The target is an acyl carrier protein from Actinoplanes.

Target sequence: MTVPDTSQLLDDIRVALAEVMGDEVLLAVEITEDTRFDDDLALESIEFVALGEYLREKYGDRVDFARFIAGMELDEIMSLTVGRLVQYIAGTLATV

Starting binder sequence: SIDRLLEILRSSSLDGALIFAFPFVRFIKRGPDSFEDLLEEFEEGGIPISKETLREIRSFFVEAIESGDPKEVFKALKEAIKELADQ

Predicted starting complex, target first:
Amino acid sequence: MTVPDTSQLLDDIRVALAEVMGDEVLLAVEITEDTRFDDDLALESIEFVALGEYLREKYGDRVDFARFIAGMELDEIMSLTVGRLVQYIAGTLATV
Amino acid sequence: SIDRLLEILRSSSLDGALIFAFPFVRFIKRGPDSFEDLLEEFEEGGIPISKETLREIRSFFVEAIESGDPKEVFKALKEAIKELADQ
């Protein structure tokens, strides 16, 4: 897998969210880097886990939501955005 | 106590421990009513966590807010998640 740029990663996450939450999410919410998983998407706990599994299957085991969460402080996860996830994936895949 | 919460989380699968990261955040932001939504999610998703276990976790979340140190509970949650991920 080559490392996607940020706009490709955002498109991939839009697809992943549609797979996990249902296609109607793409019509109901404009998903950008500023979109908040809790406040804007109302992402369910089960959907958050499923999103992690989907992205791990897509990008490989180095993309790991357990490590993603372990690297955040409480304040960071309280305002978690799609952009924060994009940066995690980009940084993870860029590491040699 | 936080030790009982860690024991529950460590006995869970990694997915089970991860499920509570968002509910804890919502509990802090919105209060304990957000935990009722979690019960509905688990019933609809077929997640095999007992009502007794969920009630126990809810009371630990309440204790965290009342003790005034939710950062310590979140730190413990992250430690449990990381331990399970490293297995």

The structures described here, and every change in binding, are what a computational model predicts, not what anyone has observed.

The first mutant puts isoleucine in place of Leu14, tyrosine in place of Arg26 and phenylalanine in place of Lys78. With these edits introduced, the predicted verdict for binding is impairment, so the parent stays as it was. In the parent, Arg26 on the binder's second helix forms a salt bridge with the target's Asp38 and hydrogen-bonds to the backbone of Leu43. Lys78, on the fifth helix, pairs with the target's Glu73. Neither aromatic replacement has a positive charge to offer those acids, which probably hurts. The model finds no reliable placement for the mutant, so its new contacts can't be read.

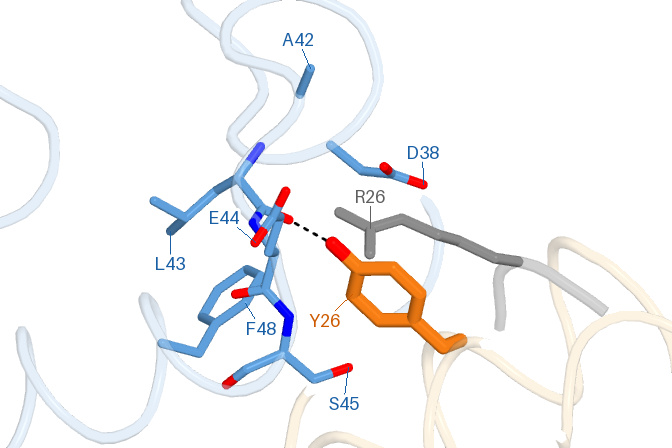
Tyrosine in place of the binder's Arg26, with the old side chain in gray, the new one in orange and target residues including Asp38, Leu43 and Ser45 in blue. Here and below, any dashes link polar atoms that lie close in one sampled model; some don't hold up in repeat predictions, and the text doesn't count them.

Another mutant carries histidine in place of Leu18, alanine in place of Phe22 and histidine in place of Arg26. Under this variant, interaction with the target is predicted to be disfavoured, and the parent is kept. Phe22, in the middle of the second helix, sits among the target's Phe37, Leu43, Phe48, Ile77 and Leu80. Alanine is far too small to fill the same space, a likely part of the loss. The mutant's own pose is uncertain, and the edits can't be separated.

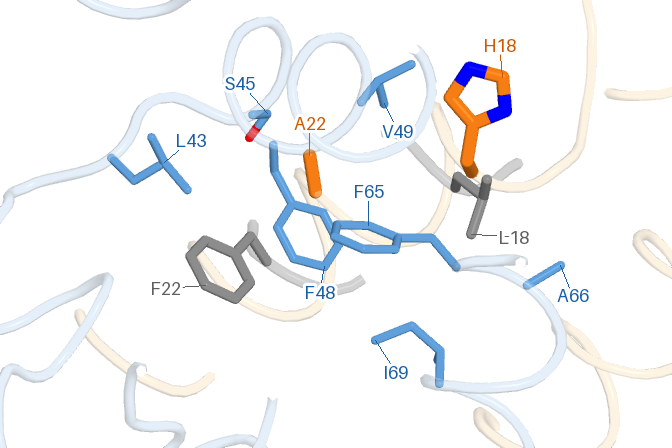
Alanine in place of Phe22 and histidine in place of Leu18, laid onto the earlier design's pose, near the target's Phe48, Ala66 and Ile69.

Now leucine replaces Ser12, leucine replaces Ala21 and asparagine replaces Ala85. The binder bearing these edits is predicted to stick to the target better than the parent, and all three are carried forward. Residue 12 sits in a loop away from the target before and after. On the second helix, Ala21 only grazes the target, whereas Leu21 reaches Phe48, Ile69 and Ile77. That added hydrophobic bulk is the likeliest help, though it isn't tested alone. Asn85, near the end of the binder, rests against the target's Ala66, while the binder's Asp86 loses its salt bridge with Arg67.

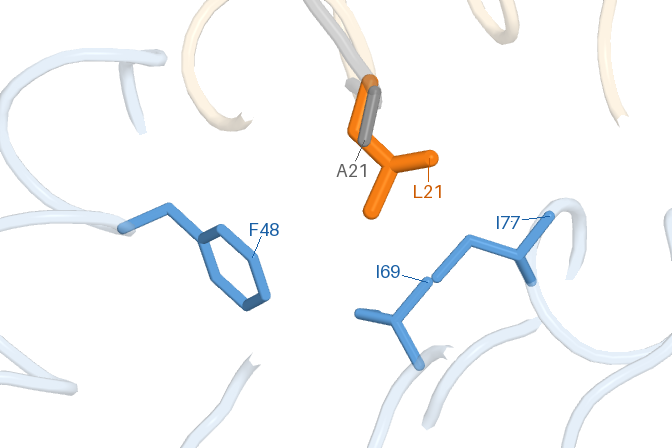
Leucine in place of the binder's Ala21, with the target's Phe48, Ile69 and Ile77.

With the new parent in hand, asparagine goes in place of Phe22, valine in place of Ile28 and aspartate in place of Pro70. In this mutant, the binder's hold on the target is predicted to be much weaker, and the edits are dropped. The parent's Phe22 still lies against the target's Phe37, Leu43, Phe48 and Leu80. Asparagine is smaller and polar, a poor match for such greasy neighbours. Ile28 touches the target's Met78 and Pro70 touches Leu74, so those edits may contribute too. No dependable pose shows what replaces these contacts.

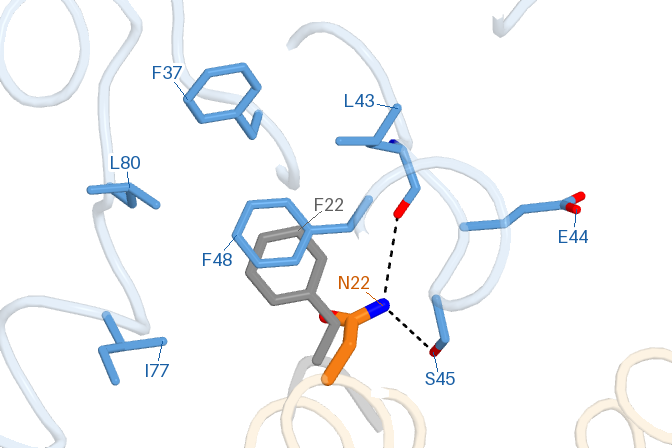
Asparagine in place of the binder's Phe22, with target residues including Phe37, Leu43, Phe48 and Leu80.

Arginine in place of Phe24 comes together with asparagine in place of Glu41. If this pair is introduced, the predicted verdict is a large impairment, and the parent stands. Phe24 makes only glancing contact with the target's Leu74. Glu41, on the third helix, hydrogen-bonds to the backbone of the target's Ser45 and Ile46, despite having the like-charged Glu44 close by. Asparagine is neutral and can also hydrogen-bond, so the parent's contacts don't explain so large a drop, and the mutant's pose is too uncertain to help.

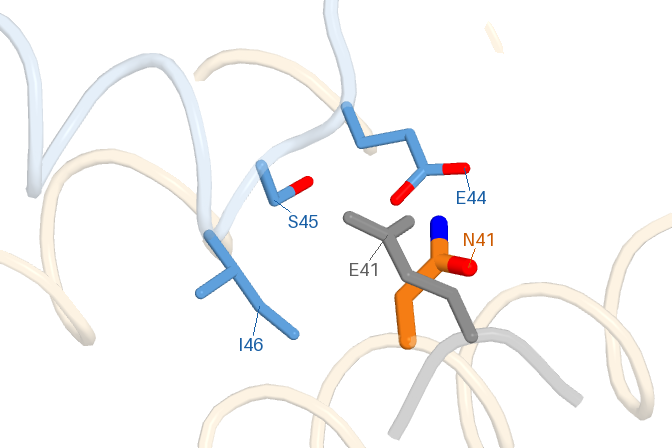
Asparagine in place of the binder's Glu41, laid onto the earlier design's pose, with the target's Glu44, Ser45 and Ile46.

The pairing here is glutamine in place of Ile19 and phenylalanine in place of Lys78. Under this variant, interaction with the target is predicted to be strongly disfavoured, and neither edit is kept. In the parent, the backbone of Ile19 hydrogen-bonds to the target's Ser45. The Lys78 side chain lies along Ile69 and hydrogen-bonds to the backbone of Met72. Phenylalanine's side chain can't form that hydrogen bond, which may be part of the problem. The model offers no trustworthy pose for either new residue.

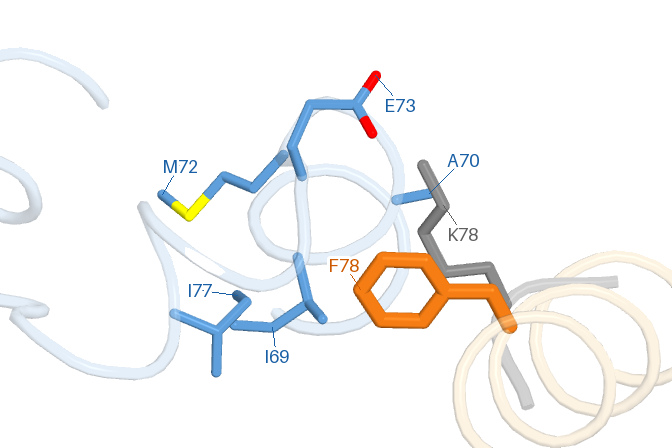
Phenylalanine in place of the binder's Lys78, with target residues including Ile69, Ala70, Met72 and Glu73.

This mutant has leucine in place of Asp15, glutamate in place of Arg30 and glutamine in place of Glu41. The binder bearing them is predicted to stick to the target far worse than the parent, which remains unchanged. At the lower part of the second helix, Arg30 forms salt bridges with the target's Asp38 and Asp39. Glutamate reverses the charge, so attraction would plausibly become repulsion. Asp15 touches the target's Val49 with Glu53 nearby, and Glu41 holds the backbone of Ser45 and Ile46. How much those edits matter is unclear, since the pose is unreliable.

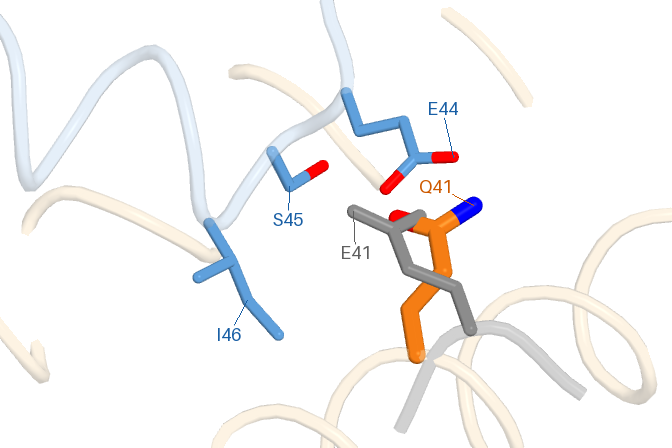
Glutamine in place of the binder's Glu41, with the target's Glu44, Ser45 and Ile46.

Aspartate in place of Pro23 is paired with lysine in place of Leu84. In this mutant, the binder's hold on the target is predicted to be stronger, so both edits join the parent. On the second helix, Pro23 merely rests against the target's Ser45, while Asp23 hydrogen-bonds to it. That polar match is a reasonable explanation. Residue 84 has no steady contact either way. Nearby, Phe22 gains Val49 and Ile69 but leaves Phe37, and the backbone bond from Ile19 to Ser45 disappears.

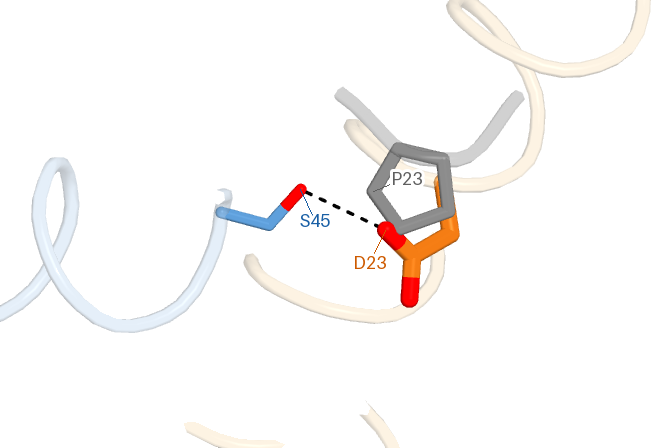
Aspartate in place of the binder's Pro23, with the target's Ser45.

Tryptophan in place of Leu14, glutamate in place of Phe22 and lysine in place of Arg30 make up this mutant. Once they are introduced, the predicted verdict for binding is a large impairment, and the parent holds its place. Here the new contacts are readable. Trp14 gains the target's Ala66, and Lys30 keeps the salt bridge with Asp38. Glu22, however, touches only Ser45 and Phe48, where Phe22 also reached Val49, Ile69 and Ile77. A charged side chain among hydrophobic ones is the likeliest cost, although the edits arrive together.

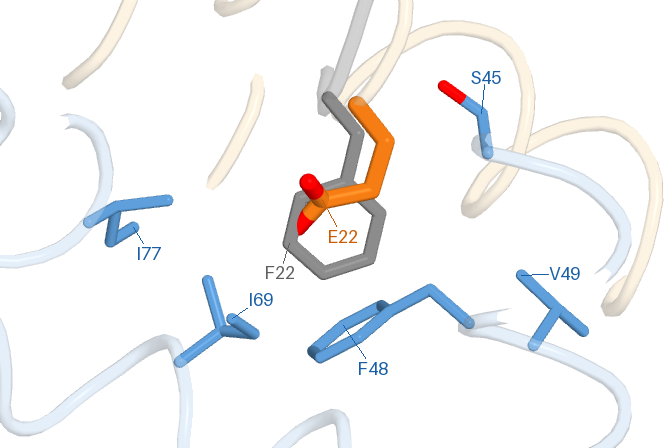
Glutamate in place of the binder's Phe22, with the target's Ser45, Phe48, Val49, Ile69 and Ile77.

Tyrosine in place of Val25 and asparagine in place of Arg26 sit side by side on the second helix. Under this variant, interaction with the target is predicted to be strongly disfavoured, and the parent is retained. Val25 nestles against the target's Leu74, Ile77 and Met78, while Arg26 now hydrogen-bonds to Ser45. Tyrosine is much larger than valine and may not fit the same spot. With no settled pose, that stays a guess, and asparagine's share is unknown.

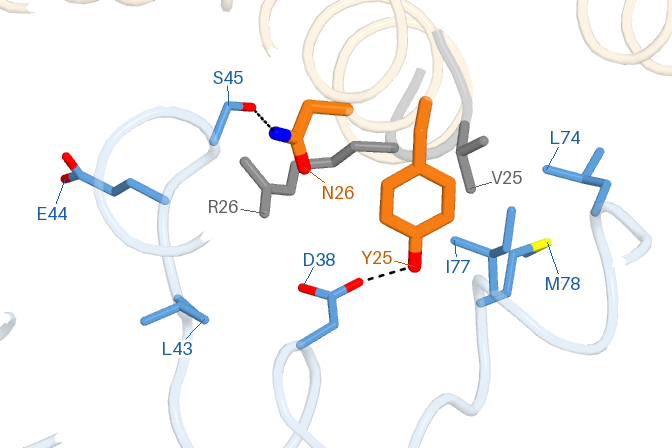
Tyrosine in place of Val25 and asparagine in place of Arg26, with target residues including Ser45, Leu74, Ile77 and Met78.

A milder change at the same valine, leucine in place of Val25, comes with methionine in place of Lys78. The binder bearing both is predicted to stick to the target worse than the parent, so neither is adopted. Leu25 keeps the valine's neighbours, Leu74, Ile77 and Met78. Met78 of the binder stays against the target's Ile69 and Ala70 and adds Ile77, but loses the lysine's hydrogen bonds to the backbone of Ala70 and Met72. Those lost polar contacts plausibly outweigh the extra hydrophobic one.

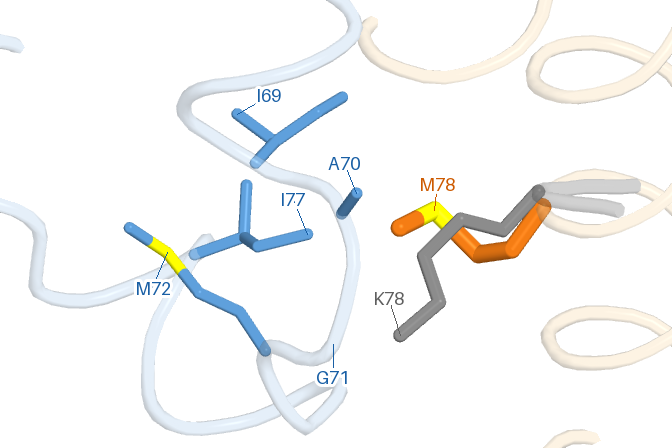
Methionine in place of the binder's Lys78, with the target's Ile69, Ala70, Gly71, Met72 and Ile77.

Leucine in place of Ile28 accompanies alanine in place of Lys29. In this mutant, the binder's hold on the target is predicted to be much weaker, and the parent goes on unaltered. Leu28 actually sits more firmly against the target's Leu74 than Ile28 did. Lys29, by contrast, makes salt bridges with Asp38 and Asp39 and hydrogen-bonds to the backbone of Met78, and Ala29 keeps only a touch on Met78. Losing that positive charge beside two acids is the likelier cause.

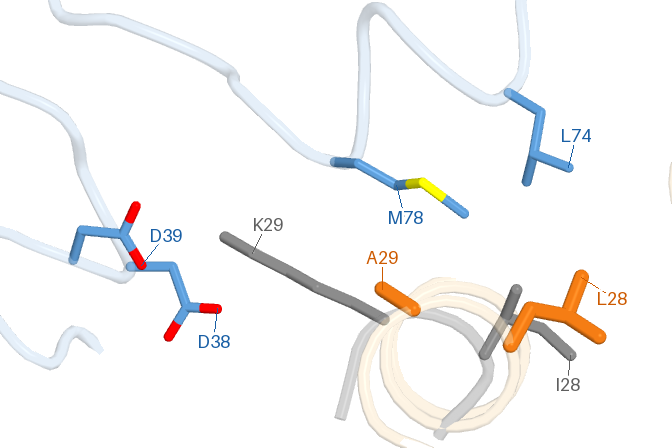
Alanine in place of Lys29 and leucine in place of Ile28, with the target's Asp38, Asp39, Leu74 and Met78.

This mutant combines asparagine in place of Phe22, leucine in place of Phe74 and glutamate in place of Lys78. If they are introduced, the predicted verdict is a large impairment, and all are discarded. Asn22 hydrogen-bonds to the target's Ser45 but abandons Phe48, Val49, Ile69 and Ile77. Leu74 of the binder still meets the target's Leu74 yet gives up Glu73 and Ile77, and Glu78 makes only faint contact. One polar bond seems a poor exchange for Phe22's hydrophobic surroundings, though the other edits may also cost.

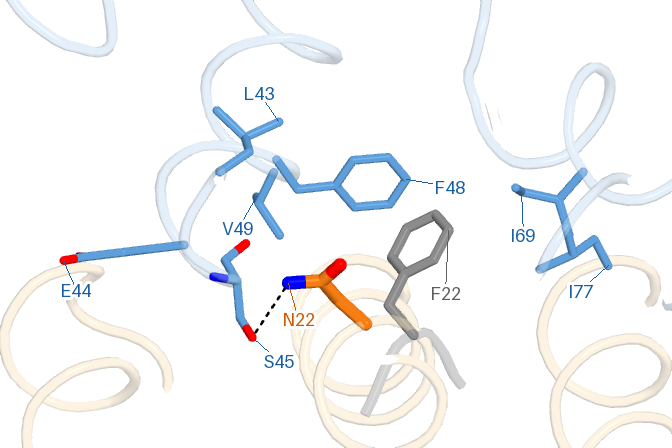
Asparagine in place of the binder's Phe22, with target residues including Ser45, Phe48, Val49, Ile69 and Ile77.

Three edits fall on the second helix: glutamate in place of Leu18, proline in place of Val25 and histidine in place of Ile28. Under this variant, interaction with the target is predicted to be strongly disfavoured, and the parent is unchanged. Leu18 brushes the target's Val49 and Ala66, Ile28 brushes Leu74, and Val25 sits firmly against Leu74, Ile77 and Met78. Glutamate and histidine are more polar than the residues they replace, which suits these neighbours poorly. The pose is too unsure to apportion blame.

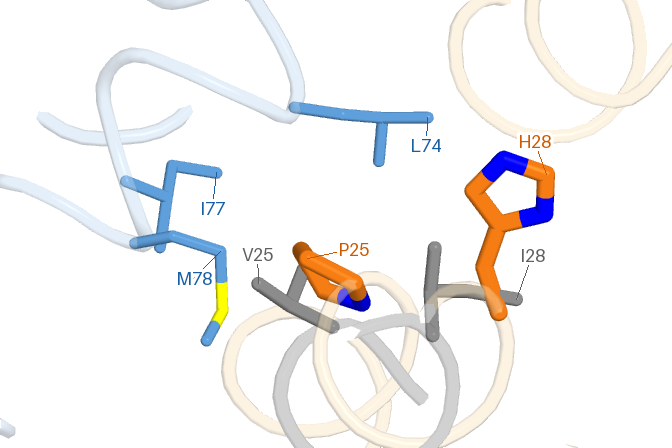
Proline in place of Val25 and histidine in place of Ile28, with the target's Leu74, Ile77 and Met78.

Glutamine in place of Ile19, serine in place of Arg30 and asparagine in place of Phe74 come together. The binder bearing them is predicted to stick to the target far worse than the parent, and none is kept. Ile19 lies against the target's Ser45, Ile46 and Val49, Arg30 pairs with Asp38, and Phe74 on the fifth helix covers Glu73, Leu74 and Ile77. The replacements bring polarity where the parent is hydrophobic and remove a useful charge, so any of them could contribute. No clear pose separates them.

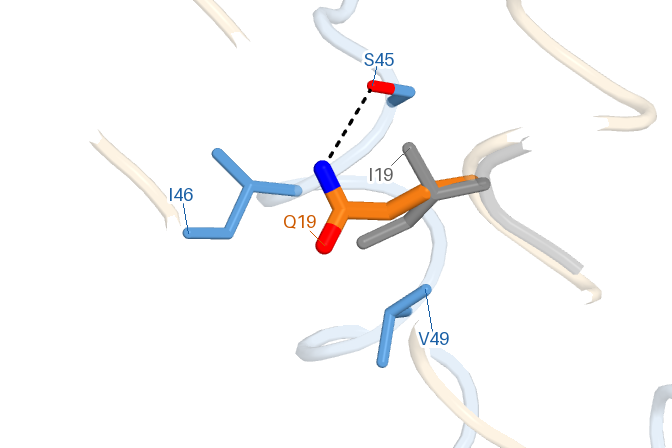
Glutamine in place of the binder's Ile19, with the target's Ser45, Ile46 and Val49.

Isoleucine in place of Arg58, glutamate in place of Lys75 and leucine in place of Asn85 form this mutant. The binder's hold on the target is predicted to be stronger, and all three edits enter the parent. Residue 58 stays clear of the target. Glu75 lands near the target's like-charged Glu73, an unlikely source of gain. Leu85 gives up asparagine's hydrogen bond to Asp64 but covers Arg67 as well as Ala66, so its larger hydrophobic side chain may be what helps. Elsewhere, Leu14 meets Ala66 and Phe22 reaches Phe65.

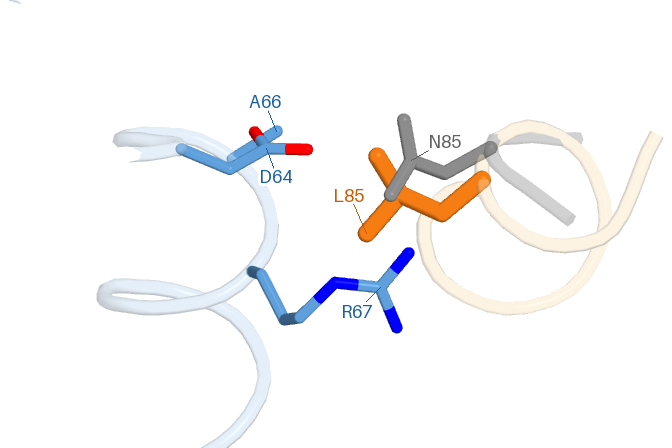
Leucine in place of the binder's Asn85, with the target's Asp64, Ala66 and Arg67.

Methionine in place of Leu14, arginine in place of Phe22 and leucine in place of Lys78 are tried against that parent. With them introduced, the predicted verdict for binding is impairment, and the parent survives. Met14 keeps the target's Ala66. Arg22 wins a salt bridge with Asp38 and a hydrogen bond to the backbone of Leu43, but leaves Phe65, Ile69 and Ile77. Leu78 loses the lysine's bond to the backbone of Met72. The new charge pairing apparently doesn't repay the hydrophobic contact given up, though Leu78 may share the cost.

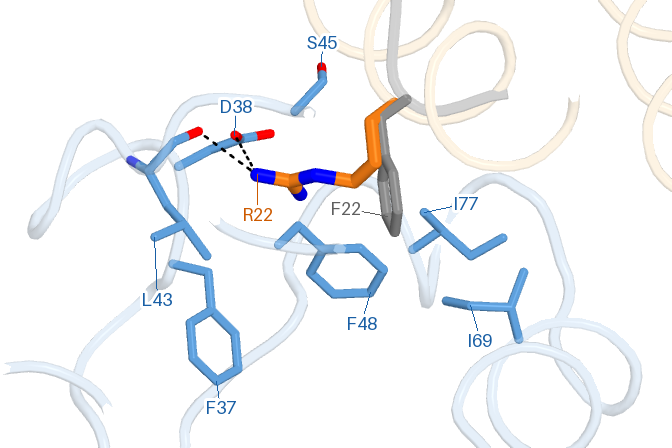
Arginine in place of the binder's Phe22, with target residues including Asp38, Leu43, Phe48, Ile69 and Ile77.

The best design overall is therefore the parent that took on Ile58, Glu75 and Leu85, on top of Leu12, Leu21, Asp23 and Lys84. It is predicted to bind far better than the starting design.

Best binder sequence: SIDRLLEILRSLSLDGALIFLFDFVRFIKRGPDSFEDLLEEFEEGGIPISKETLREIISFFVEAIESGDPKEVFEALKEAIKEKLDQ

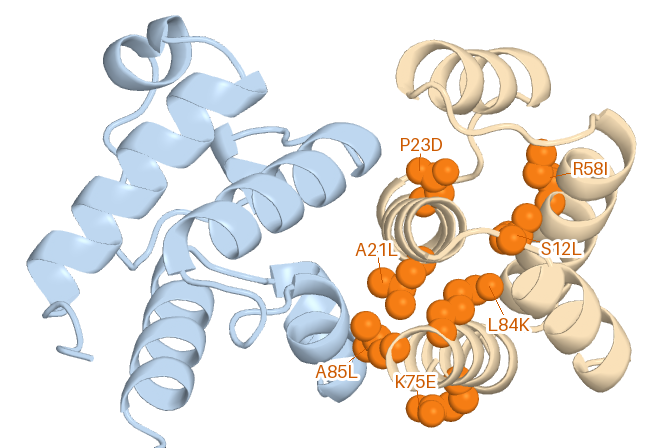
The whole final complex, with the target in pale blue, the binder in pale orange and the side chains that differ from the start as orange spheres.

What does this target want from a binder? The predictions favor a hydrophobic centre with positive charge at its edge. Phe22 is the anchor, among the target's Phe48, Phe65, Ile69 and Ile77. Every mutant with alanine, asparagine, glutamate or arginine there fares worse, though always with other edits alongside. Leu21 beside it and Leu85 near Ala66 look like useful additions. Val25 and Phe74 also favor staying hydrophobic, with Val25 perhaps best left small.

Around that centre, Lys29 and Arg30 answer the target's Asp38 and Asp39, so a positive side chain is favored at each. Whether lysine serves as well as arginine at 30 remains open. Lys78 appears valuable for its hydrogen bond to the backbone of Met72: phenylalanine, methionine, leucine and glutamate all appear there only in weaker mutants, never alone. Asp23 suits Ser45.

The things to avoid are polar or charged residues in the hydrophobic centre, and neutral or negative ones facing the target's acids. Glu41 is a caution: its replacements fare badly in company, for reasons the contacts leave unexplained.